# Antibody Fv substitutions against a Rhodocytophaga GAF domain-containing protein

A loop glutamate, met by a pair of antibody arginines, is the most distinctive residue of this site on a GAF domain-containing protein from Rhodocytophaga. Another glutamate follows it, then a largely nonpolar helical surface.

Target sequence: MQAIYSTGLLPSTFENLFNAGLAPKVLLEQLLPLIAEALQADRCFLYLRNPWKEKGRIEFCYCRNPAVPDVKEPERKNDTEELPLVDPLFAAALQTKPSIYIADVSTADPAMVNRNFEEKTFGHRALIHAPITENGQLWGILQPAIFGVAPRMDFRRSAVD

Starting Fv: VH: QVQLVQSGAEVKKPGASVKVSCKASGYTFDFFRTNWVRQAPGQGLEWMGNIRLKDGNTNYNEKFKNRVTMTRDTSTSTVYMELSSLRSEDTAVYYCARKTPDGGNYWGQGTLVTVSS VL: DIVMTQSPDSLAVSLGERATINCKSSQSLLNSDINLILLTWYQQKPGQPPKLLIYWADFLASGVPDRFSGSGSGTDFTLTISSLQAEDVAVYYCQNSDSRPWTFGGGTKVEIK

Structure prediction before any mutation:
Amino acid sequence: MQAIYSTGLLPSTFENLFNAGLAPKVLLEQLLPLIAEALQADRCFLYLRNPWKEKGRIEFCYCRNPAVPDVKEPERKNDTEELPLVDPLFAAALQTKPSIYIADVSTADPAMVNRNFEEKTFGHRALIHAPITENGQLWGILQPAIFGVAPRMDFRRSAVD
Amino acid sequence: QVQLVQSGAEVKKPGASVKVSCKASGYTFDFFRTNWVRQAPGQGLEWMGNIRLKDGNTNYNEKFKNRVTMTRDTSTSTVYMELSSLRSEDTAVYYCARKTPDGGNYWGQGTLVTVSS
Amino acid sequence: DIVMTQSPDSLAVSLGERATINCKSSQSLLNSDINLILLTWYQQKPGQPPKLLIYWADFLASGVPDRFSGSGSGTDFTLTISSLQAEDVAVYYCQNSDSRPWTFGGGTKVEIK
Repeated sequence: MQAIYSTGLLPSTFENLFNAGLAPKVLLEQLLPLIAEALQADRCFLYLRNPWKEKGRIEFCYCRNPAVPDVKEPERKNDTEELPLVDPLFAAALQTKPSIYIADVSTADPAMVNRNFEEKTFGHRALIHAPITENGQLWGILQPAIFGVAPRMDFRRSAVD
Repeated sequence: QVQLVQSGAEVKKPGASVKVSCKASGYTFDFFRTNWVRQAPGQGLEWMGNIRLKDGNTNYNEKFKNRVTMTRDTSTSTVYMELSSLRSEDTAVYYCARKTPDGGNYWGQGTLVTVSS
Repeated sequence: DIVMTQSPDSLAVSLGERATINCKSSQSLLNSDINLILLTWYQQKPGQPPKLLIYWADFLASGVPDRFSGSGSGTDFTLTISSLQAEDVAVYYCQNSDSRPWTFGGGTKVEIK
């Protein structure tokens, strides 16, 4: 009982999803809305990459409503030559540093967040930058986000981690 | 803050080689490339190539491809540029430079290489 | 290689007046991987390495006075010094920072008239 409450908000909903026998792609597409609801996020995307080819893209993107920009990308692109130079969050993820929680892009430390890049590229106000690592390599980034004014995500919940 | 410190000035004869070092201190990131740019007296800036610390991957300007070699030492965060078969027109200040994730660029102090008989 | 063409080669401007430097690239500098224009401006004084002024065509680097500004898109770019100061006497370079060979403009020497 106690472990269930410490790991997430809707354990039965997640358990039902995993037990449905879905193809991996469909499973991931359905997982993102559940994460967004658990965190009260407006968008949740999954960036997936191949660390040996140094290429990736935002493969899946859930948006709560049409006003939230869908940032899903059609083609894989190099993500080591230019992206880490303009995106300190992505650079930190490539170094396999832990998840970074940004309560407000407009007031965040400039060393951690390039405000101009985040505002131009994603438009979010608050986010969790959650790297997915294995054997010292970055394979993906899970990024729930909030748009608008004051952030409403509870950063003390570790459901993303 | 990133700081790039280069080796000292050198005087060489035509036909010799020169090896210039560039040591990074402060913030380091394996995927960042160190670029080499030279400037002959009274002239503009000329890109020679770059190297990535992580794996030693290089890109060379075709003008120099047969004469330039770039290497690195990951344990000291140092990169090297070697230019062989030196000519008088290779007399220049040689700079290392590196972009940073916060939009900045850092340049080393420069290394004067003089090629004379 | 992307050719960078600067004009003029030299420019004499009275103190407090506007200085304008133009730069053209032979190809677009828009990088589709990050959707940013990778055009950079440098200031260089004698005996010093180049100093970053402007990145992404129009973003002011940290510590650079706001009398400096960049503009342009595609292949045509401009560096403007709105009110020239004595310390702004230098050579200015534009740079393509997008492609594997970095390429530089020929430089523009700015002097006080």

Every structure and effect here comes from computational prediction, not measurement. Binder residues carry H: (heavy) or L: (light), and target residues have no prefix. Numbering is sequential along each chain.

Initially, H:Arg33 and H:Arg52 form salt bridges with that glutamate, Glu81, while H:Lys99 pairs with Glu82. CDR-H1 phenylalanines lie against Pro84, Leu85 and Leu94, and the light chain surrounds Val86.

## Candidate 1: H:F31G and H:F32I

This pair scores below the starting design. Glycine gives up the packing of H:Phe31 on Thr80 and Leu94, while H:Ile32 keeps Leu85 but loses Pro84. Neighboring H:Phe29 also leaves Ala91 and Leu94, so thinner nonpolar coverage is the likely cost.

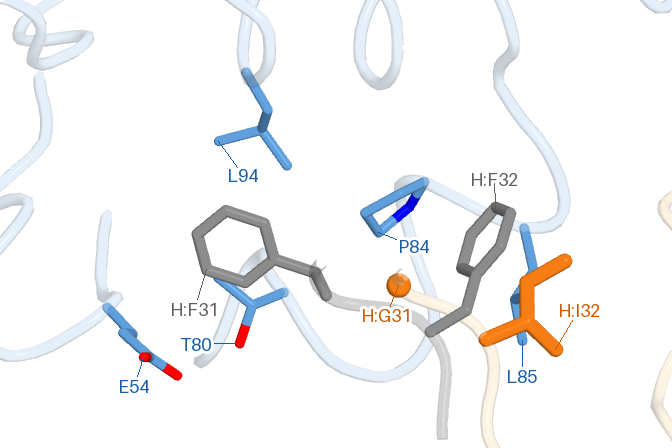
H:F31G and H:F32I are shown with old side chains gray, new ones orange, and target Glu54, Thr80, Pro84, Leu85 and Leu94 blue. These views use one predicted model apiece and draw its polar contacts as dashes; a bond that most other predictions lack is treated as absent in the text.

## Candidate 2: H:R33E and H:T100V

The calculation strongly disfavors these substitutions and yields no reliable complex. H:Arg33 pairs with Glu81 in the running best, whereas H:Thr100 only grazes Leu85. Placing an acid opposite an acid is the more plausible problem, although neither change is tested alone.

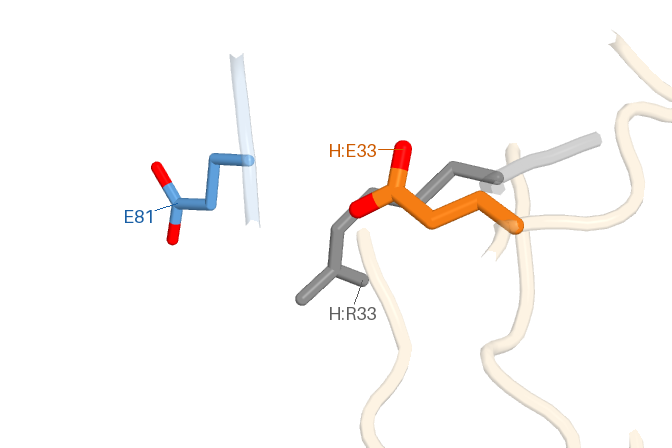
H:R33E is shown with target Glu81.

## Candidate 3: H:F31D and H:F32H

These changes are predicted to impair binding severely. Polar side chains replace the rings covering Thr80, Leu94, Pro84 and Leu85, and the Fv can no longer be placed with confidence. Burying aspartate beside Leu94 would probably be costly.

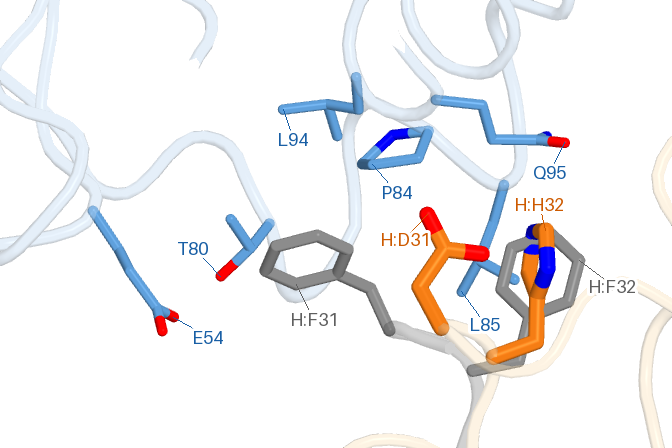
H:F31D and H:F32H are overlaid on the earlier pose beside target Glu54, Thr80, Pro84, Leu85, Leu94 and Gln95.

## Candidate 4: H:Y27N and H:P101N

The combination is predicted to be neutral and is not kept. H:Asn27 loses the tyrosine's hydrogen bond to Gln95. In CDR-H3, H:Asn101 exchanges proline's packing on Pro88 for glancing contacts there and nearby. Neither original interaction appears essential.

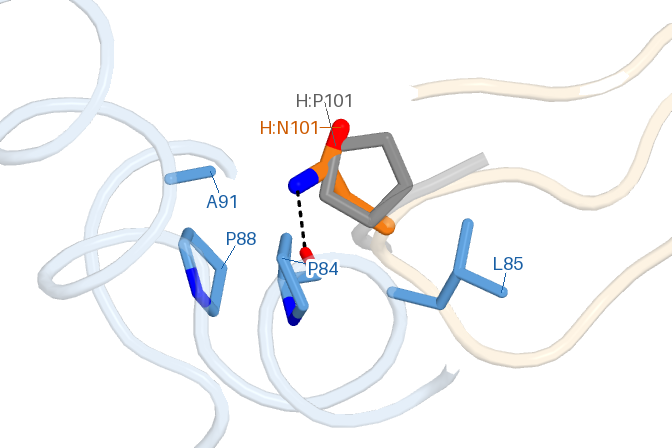
H:P101N appears with target Pro84, Leu85, Pro88 and Ala91.

## Candidate 5: H:F31V and H:R33F

This candidate scores far below the running best, with no dependable binding geometry. Valine offers Thr80 and Leu94 less surface than phenylalanine does, and H:Phe33 cannot replace arginine's salt bridge to Glu81. Either loss could contribute.

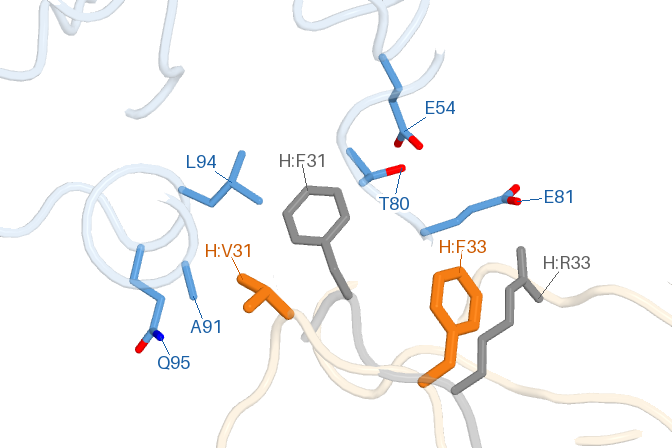
H:F31V and H:R33F appear with target Glu54, Thr80, Glu81, Ala91, Leu94 and Gln95.

## Candidate 6: H:Y27L and H:R52I

Together these are predicted to be highly deleterious, and the docking becomes uncertain. Leucine's side chain cannot hydrogen-bond to Gln95, and isoleucine removes the CDR-H2 charge that pairs with Glu54 and Glu81. Since candidate 4 tolerates losing H:Tyr27, suspicion falls on the missing arginine.

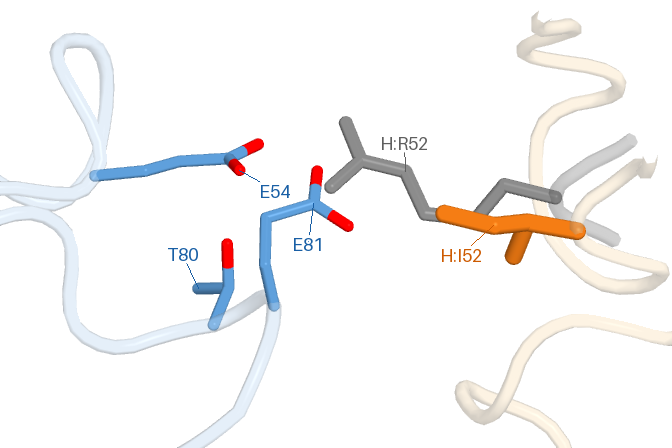
H:R52I is laid onto the earlier pose near target Glu54, Thr80 and Glu81.

## Candidate 7: H:F32Y and H:R52N

The pair is heavily disfavored by the calculation, which finds no convincing arrangement. Tyrosine adds a hydroxyl to the ring beside nonpolar Pro84 and Leu85. Asparagine, though polar, probably lacks the reach and charge to serve Glu54 and Glu81 as arginine does.

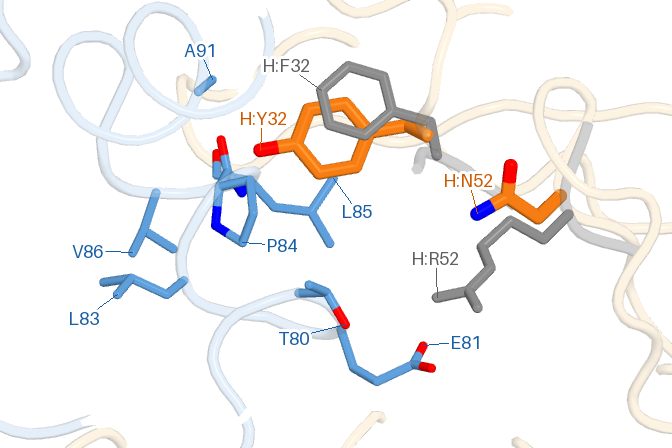
H:F32Y and H:R52N are overlaid on the earlier pose with target Thr80, Glu81, Leu83, Pro84, Leu85, Val86 and Ala91.

## Candidate 8: H:P101I and L:W56F

These substitutions are predicted to impair binding. H:Ile101 keeps Pro88 and adds Ala91, while the smaller CDR-L2 ring still rests on Val86. An unfavorable approach of L:Asp98 to Glu82 even disappears, so the contacts do not explain the decline.

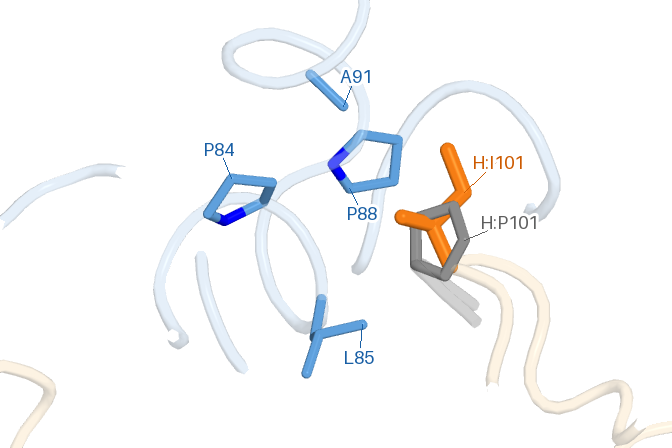
H:P101I is drawn with target Pro84, Leu85, Pro88 and Ala91.

## Candidate 9: H:Y27H and H:R52G

The result scores far below the running best, and its placement is unreliable. Histidine replaces the tyrosine bonded to Gln95, and glycine leaves no side chain for Glu54 and Glu81. With candidates 6 and 7, this points to a need for H:Arg52, though each includes another substitution.

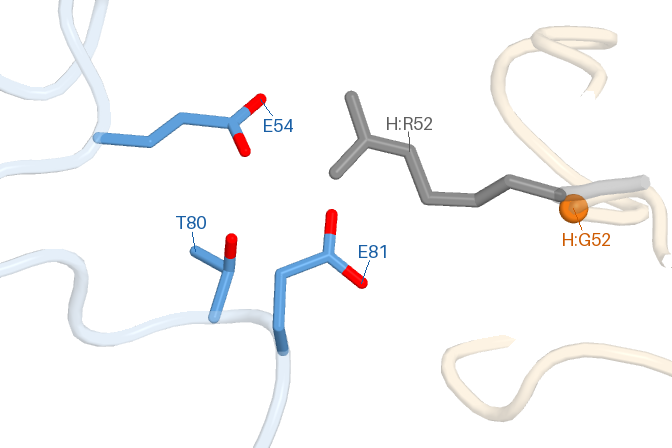
H:R52G is superposed on the earlier pose by target Glu54, Thr80 and Glu81.

## Candidate 10: H:T100D and L:P101L

This pair is predicted to be beneficial and becomes the running best. H:Asp100 only brushes Leu85, as threonine does, and neither L:Pro101 nor its replacement steadily contacts the target.

The gains lie next door: H:Pro101 packs against Leu85, H:Asp102 forms a backbone-to-backbone hydrogen bond with Leu85, and L:Ser99 bonds to the Glu81 backbone. One or both substitutions may reposition the CDR3 loops.

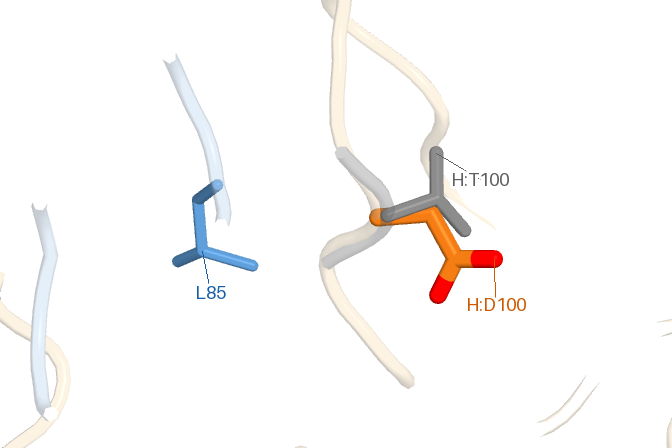
H:T100D is shown beside target Leu85.

## Candidate 11: H:F32L and L:I34V

The calculation favors these changes, and both are carried forward. H:Leu32 merely skims Leu85, where phenylalanine packs, while L:Val34 retains isoleucine's contacts with Glu82, Leu83 and Val86. H:Pro101 shifts from Leu85 to Pro84 and Ala91, and the H:Asp102 backbone bond disappears. Smaller nonpolar side chains may let the surrounding loops settle better.

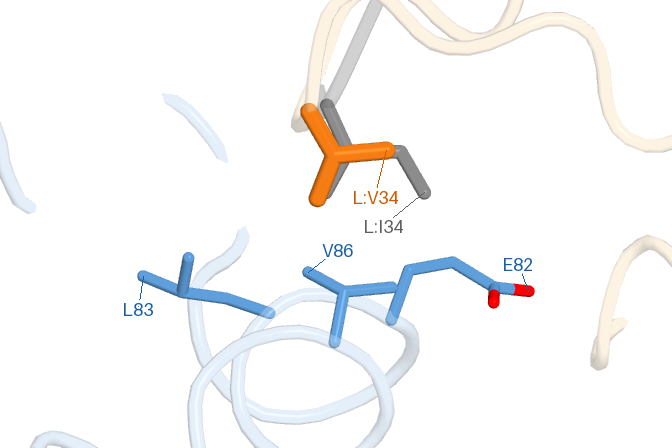
L:I34V appears with target Glu82, Leu83 and Val86.

## Candidate 12: H:F31K and L:R100T

This candidate scores below the running best. H:Lys31 keeps Thr80 but loses Leu94, a poor partner for a charged side chain. L:Arg100 makes only marginal contact with Asn78 and Glu81, and threonine still grazes Glu81. Lost packing is a plausible cause, although removing positive charge near Glu81 may also matter.

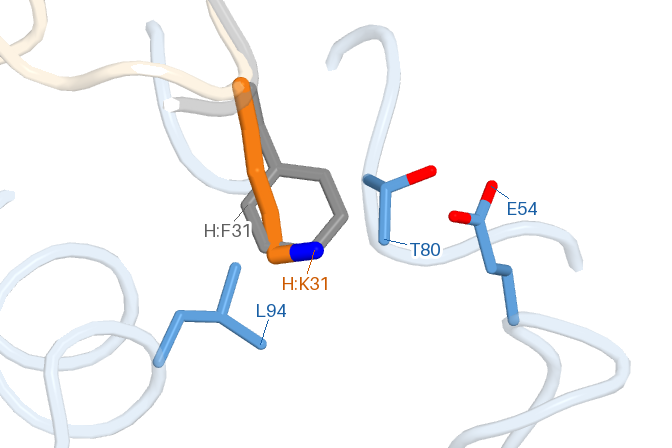
H:F31K is drawn with target Glu54, Thr80 and Leu94.

## Candidate 13: H:F29V and L:V34F

A deleterious effect is predicted. H:Val29 retains Gln95 but gives up Pro84, Ala91 and Leu94, and H:Phe31 leaves Thr80 for part of the vacated surface. L:Phe34 adds Phe117 to valine's contacts, while L:Leu36 loses Lys120. The added ring apparently fails to compensate for the one removed, and may itself crowd CDR-L1.

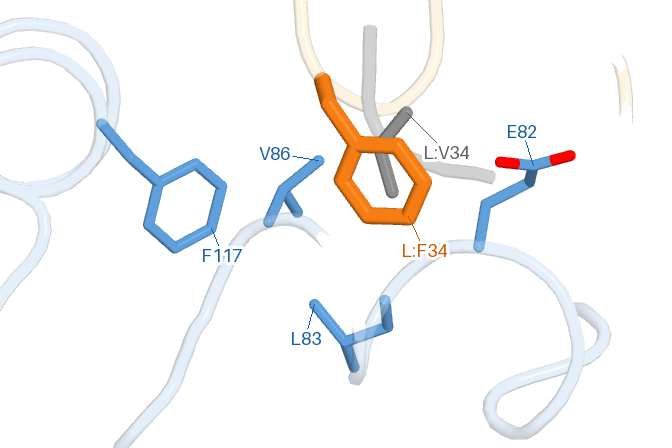
L:V34F is shown with target Glu82, Leu83, Val86 and Phe117.

## Candidate 14: H:R33H and L:N35E

These substitutions are disfavored by the calculation. Glu81 loses its salt bridges to both the replaced H:Arg33 and the unchanged H:Arg52, and L:Glu35 drops asparagine's faint contact with Lys120. L:Arg100 now pairs with Glu81, which may explain why the penalty is smaller than in candidates 2 and 5.

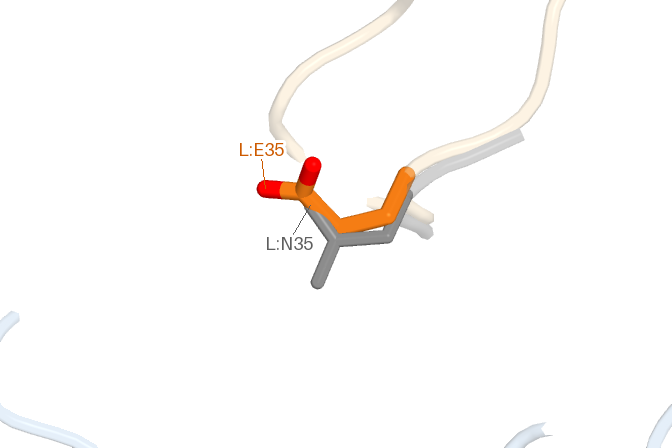
L:N35E is shown with no target residue close enough to draw.

## Candidate 15: H:F31V and H:K99I

The pair is predicted to impair binding. H:Val31 holds Leu94 but not Thr80, and H:Ile99 keeps Leu85 but forfeits the Glu82 salt bridge. H:Tyr27 and H:Phe29 also lose packing, which new contacts from H:Asp30 and H:Leu32 seemingly cannot offset. Lysine probably suits this spot by combining a nonpolar stem with a charged tip.

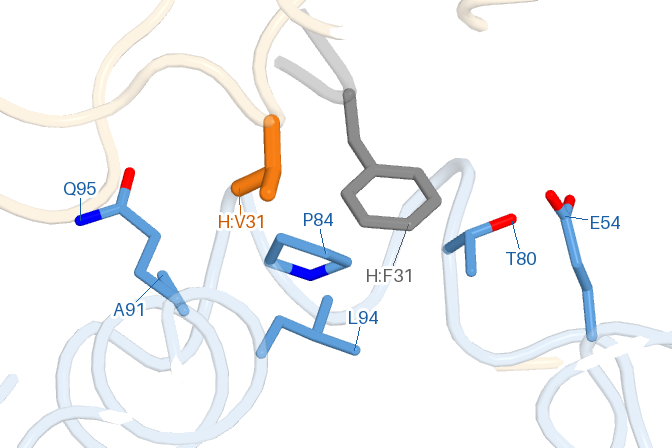
H:F31V appears with target Glu54, Thr80, Pro84, Ala91, Leu94 and Gln95.

## Candidate 16: H:D100E and L:V34I

Lengthening both side chains gives a design that scores below the running best. Their own contacts are unchanged, but L:Asp33 loses Asn78 and L:Leu36 loses Lys120. The same losses accompany L:Phe34, suggesting that valine seats CDR-L1 better, although H:Glu100 could share responsibility.

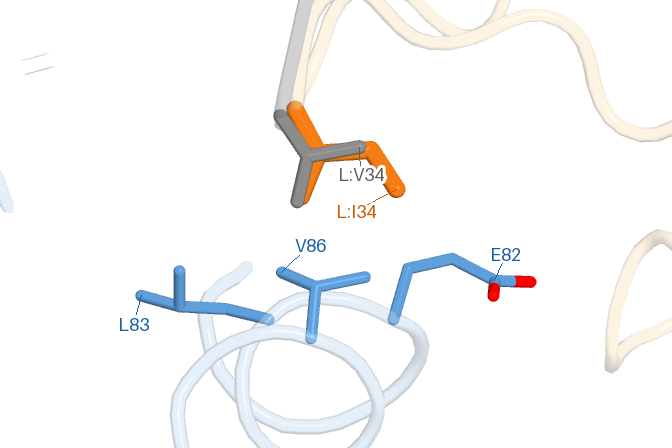
L:V34I is drawn beside target Glu82, Leu83 and Val86.

## Candidate 17: H:L32M and L:L38Y

The calculation disfavors this combination. H:Met32 loses leucine's light touch on Leu85, while L:Tyr38 keeps the packing against Glu82 and adds a hydrogen bond to it. The CDR-L1 contacts with Asn78 and Lys120 again vanish, so the new bond may come at the expense of overall fit.

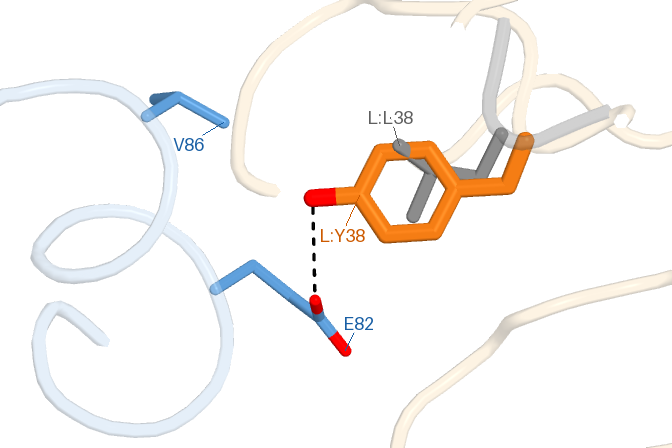
L:L38Y is shown with target Glu82 and Val86.

## Final design: H:F32L, H:T100D, L:I34V and L:P101L

Candidate 11 is the overall best. It scores far above the starting design, and its interface is predicted with confidence.

Final Fv: VH: QVQLVQSGAEVKKPGASVKVSCKASGYTFDFLRTNWVRQAPGQGLEWMGNIRLKDGNTNYNEKFKNRVTMTRDTSTSTVYMELSSLRSEDTAVYYCARKDPDGGNYWGQGTLVTVSS VL: DIVMTQSPDSLAVSLGERATINCKSSQSLLNSDVNLILLTWYQQKPGQPPKLLIYWADFLASGVPDRFSGSGSGTDFTLTISSLQAEDVAVYYCQNSDSRLWTFGGGTKVEIK

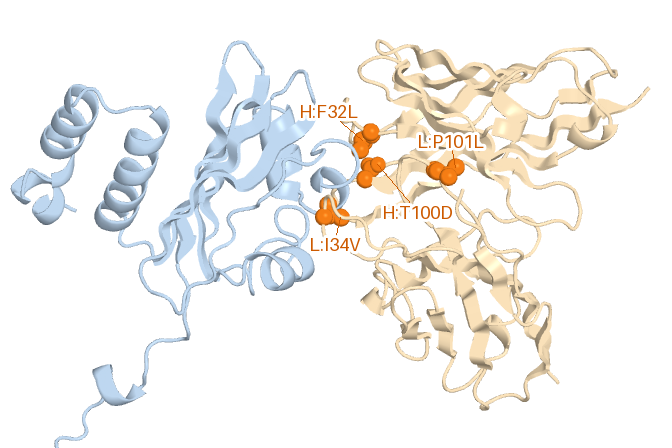
The final complex is shown with the target pale blue, the binder pale orange and side chains that differ from the start as orange spheres.

## What the predictions favor

The predictions favor positive charge facing the target's acids: H:Arg33 for Glu81, H:Arg52 for Glu54 and Glu81, and H:Lys99 for Glu82, supported by hydrogen bonds from L:Ser99. They also favor large aromatics against the nonpolar surface, with H:Phe29 and H:Phe31 around Leu94 and, less clearly, L:Trp56 beside L:Leu36 at Val86.

Modest aliphatic side chains, H:Leu32 and L:Val34, score best near Leu85 and Val86, while the pairing of H:Asp100 and L:Leu101 seems to help indirectly. Because all substitutions come in pairs, these individual preferences remain inferences.

For predicted binding, avoid removing or reversing the heavy chain's interface cations, making H:Phe29 or H:Phe31 smaller, charging H:Phe31, or enlarging L:Val34 or L:Leu38 merely to add a contact.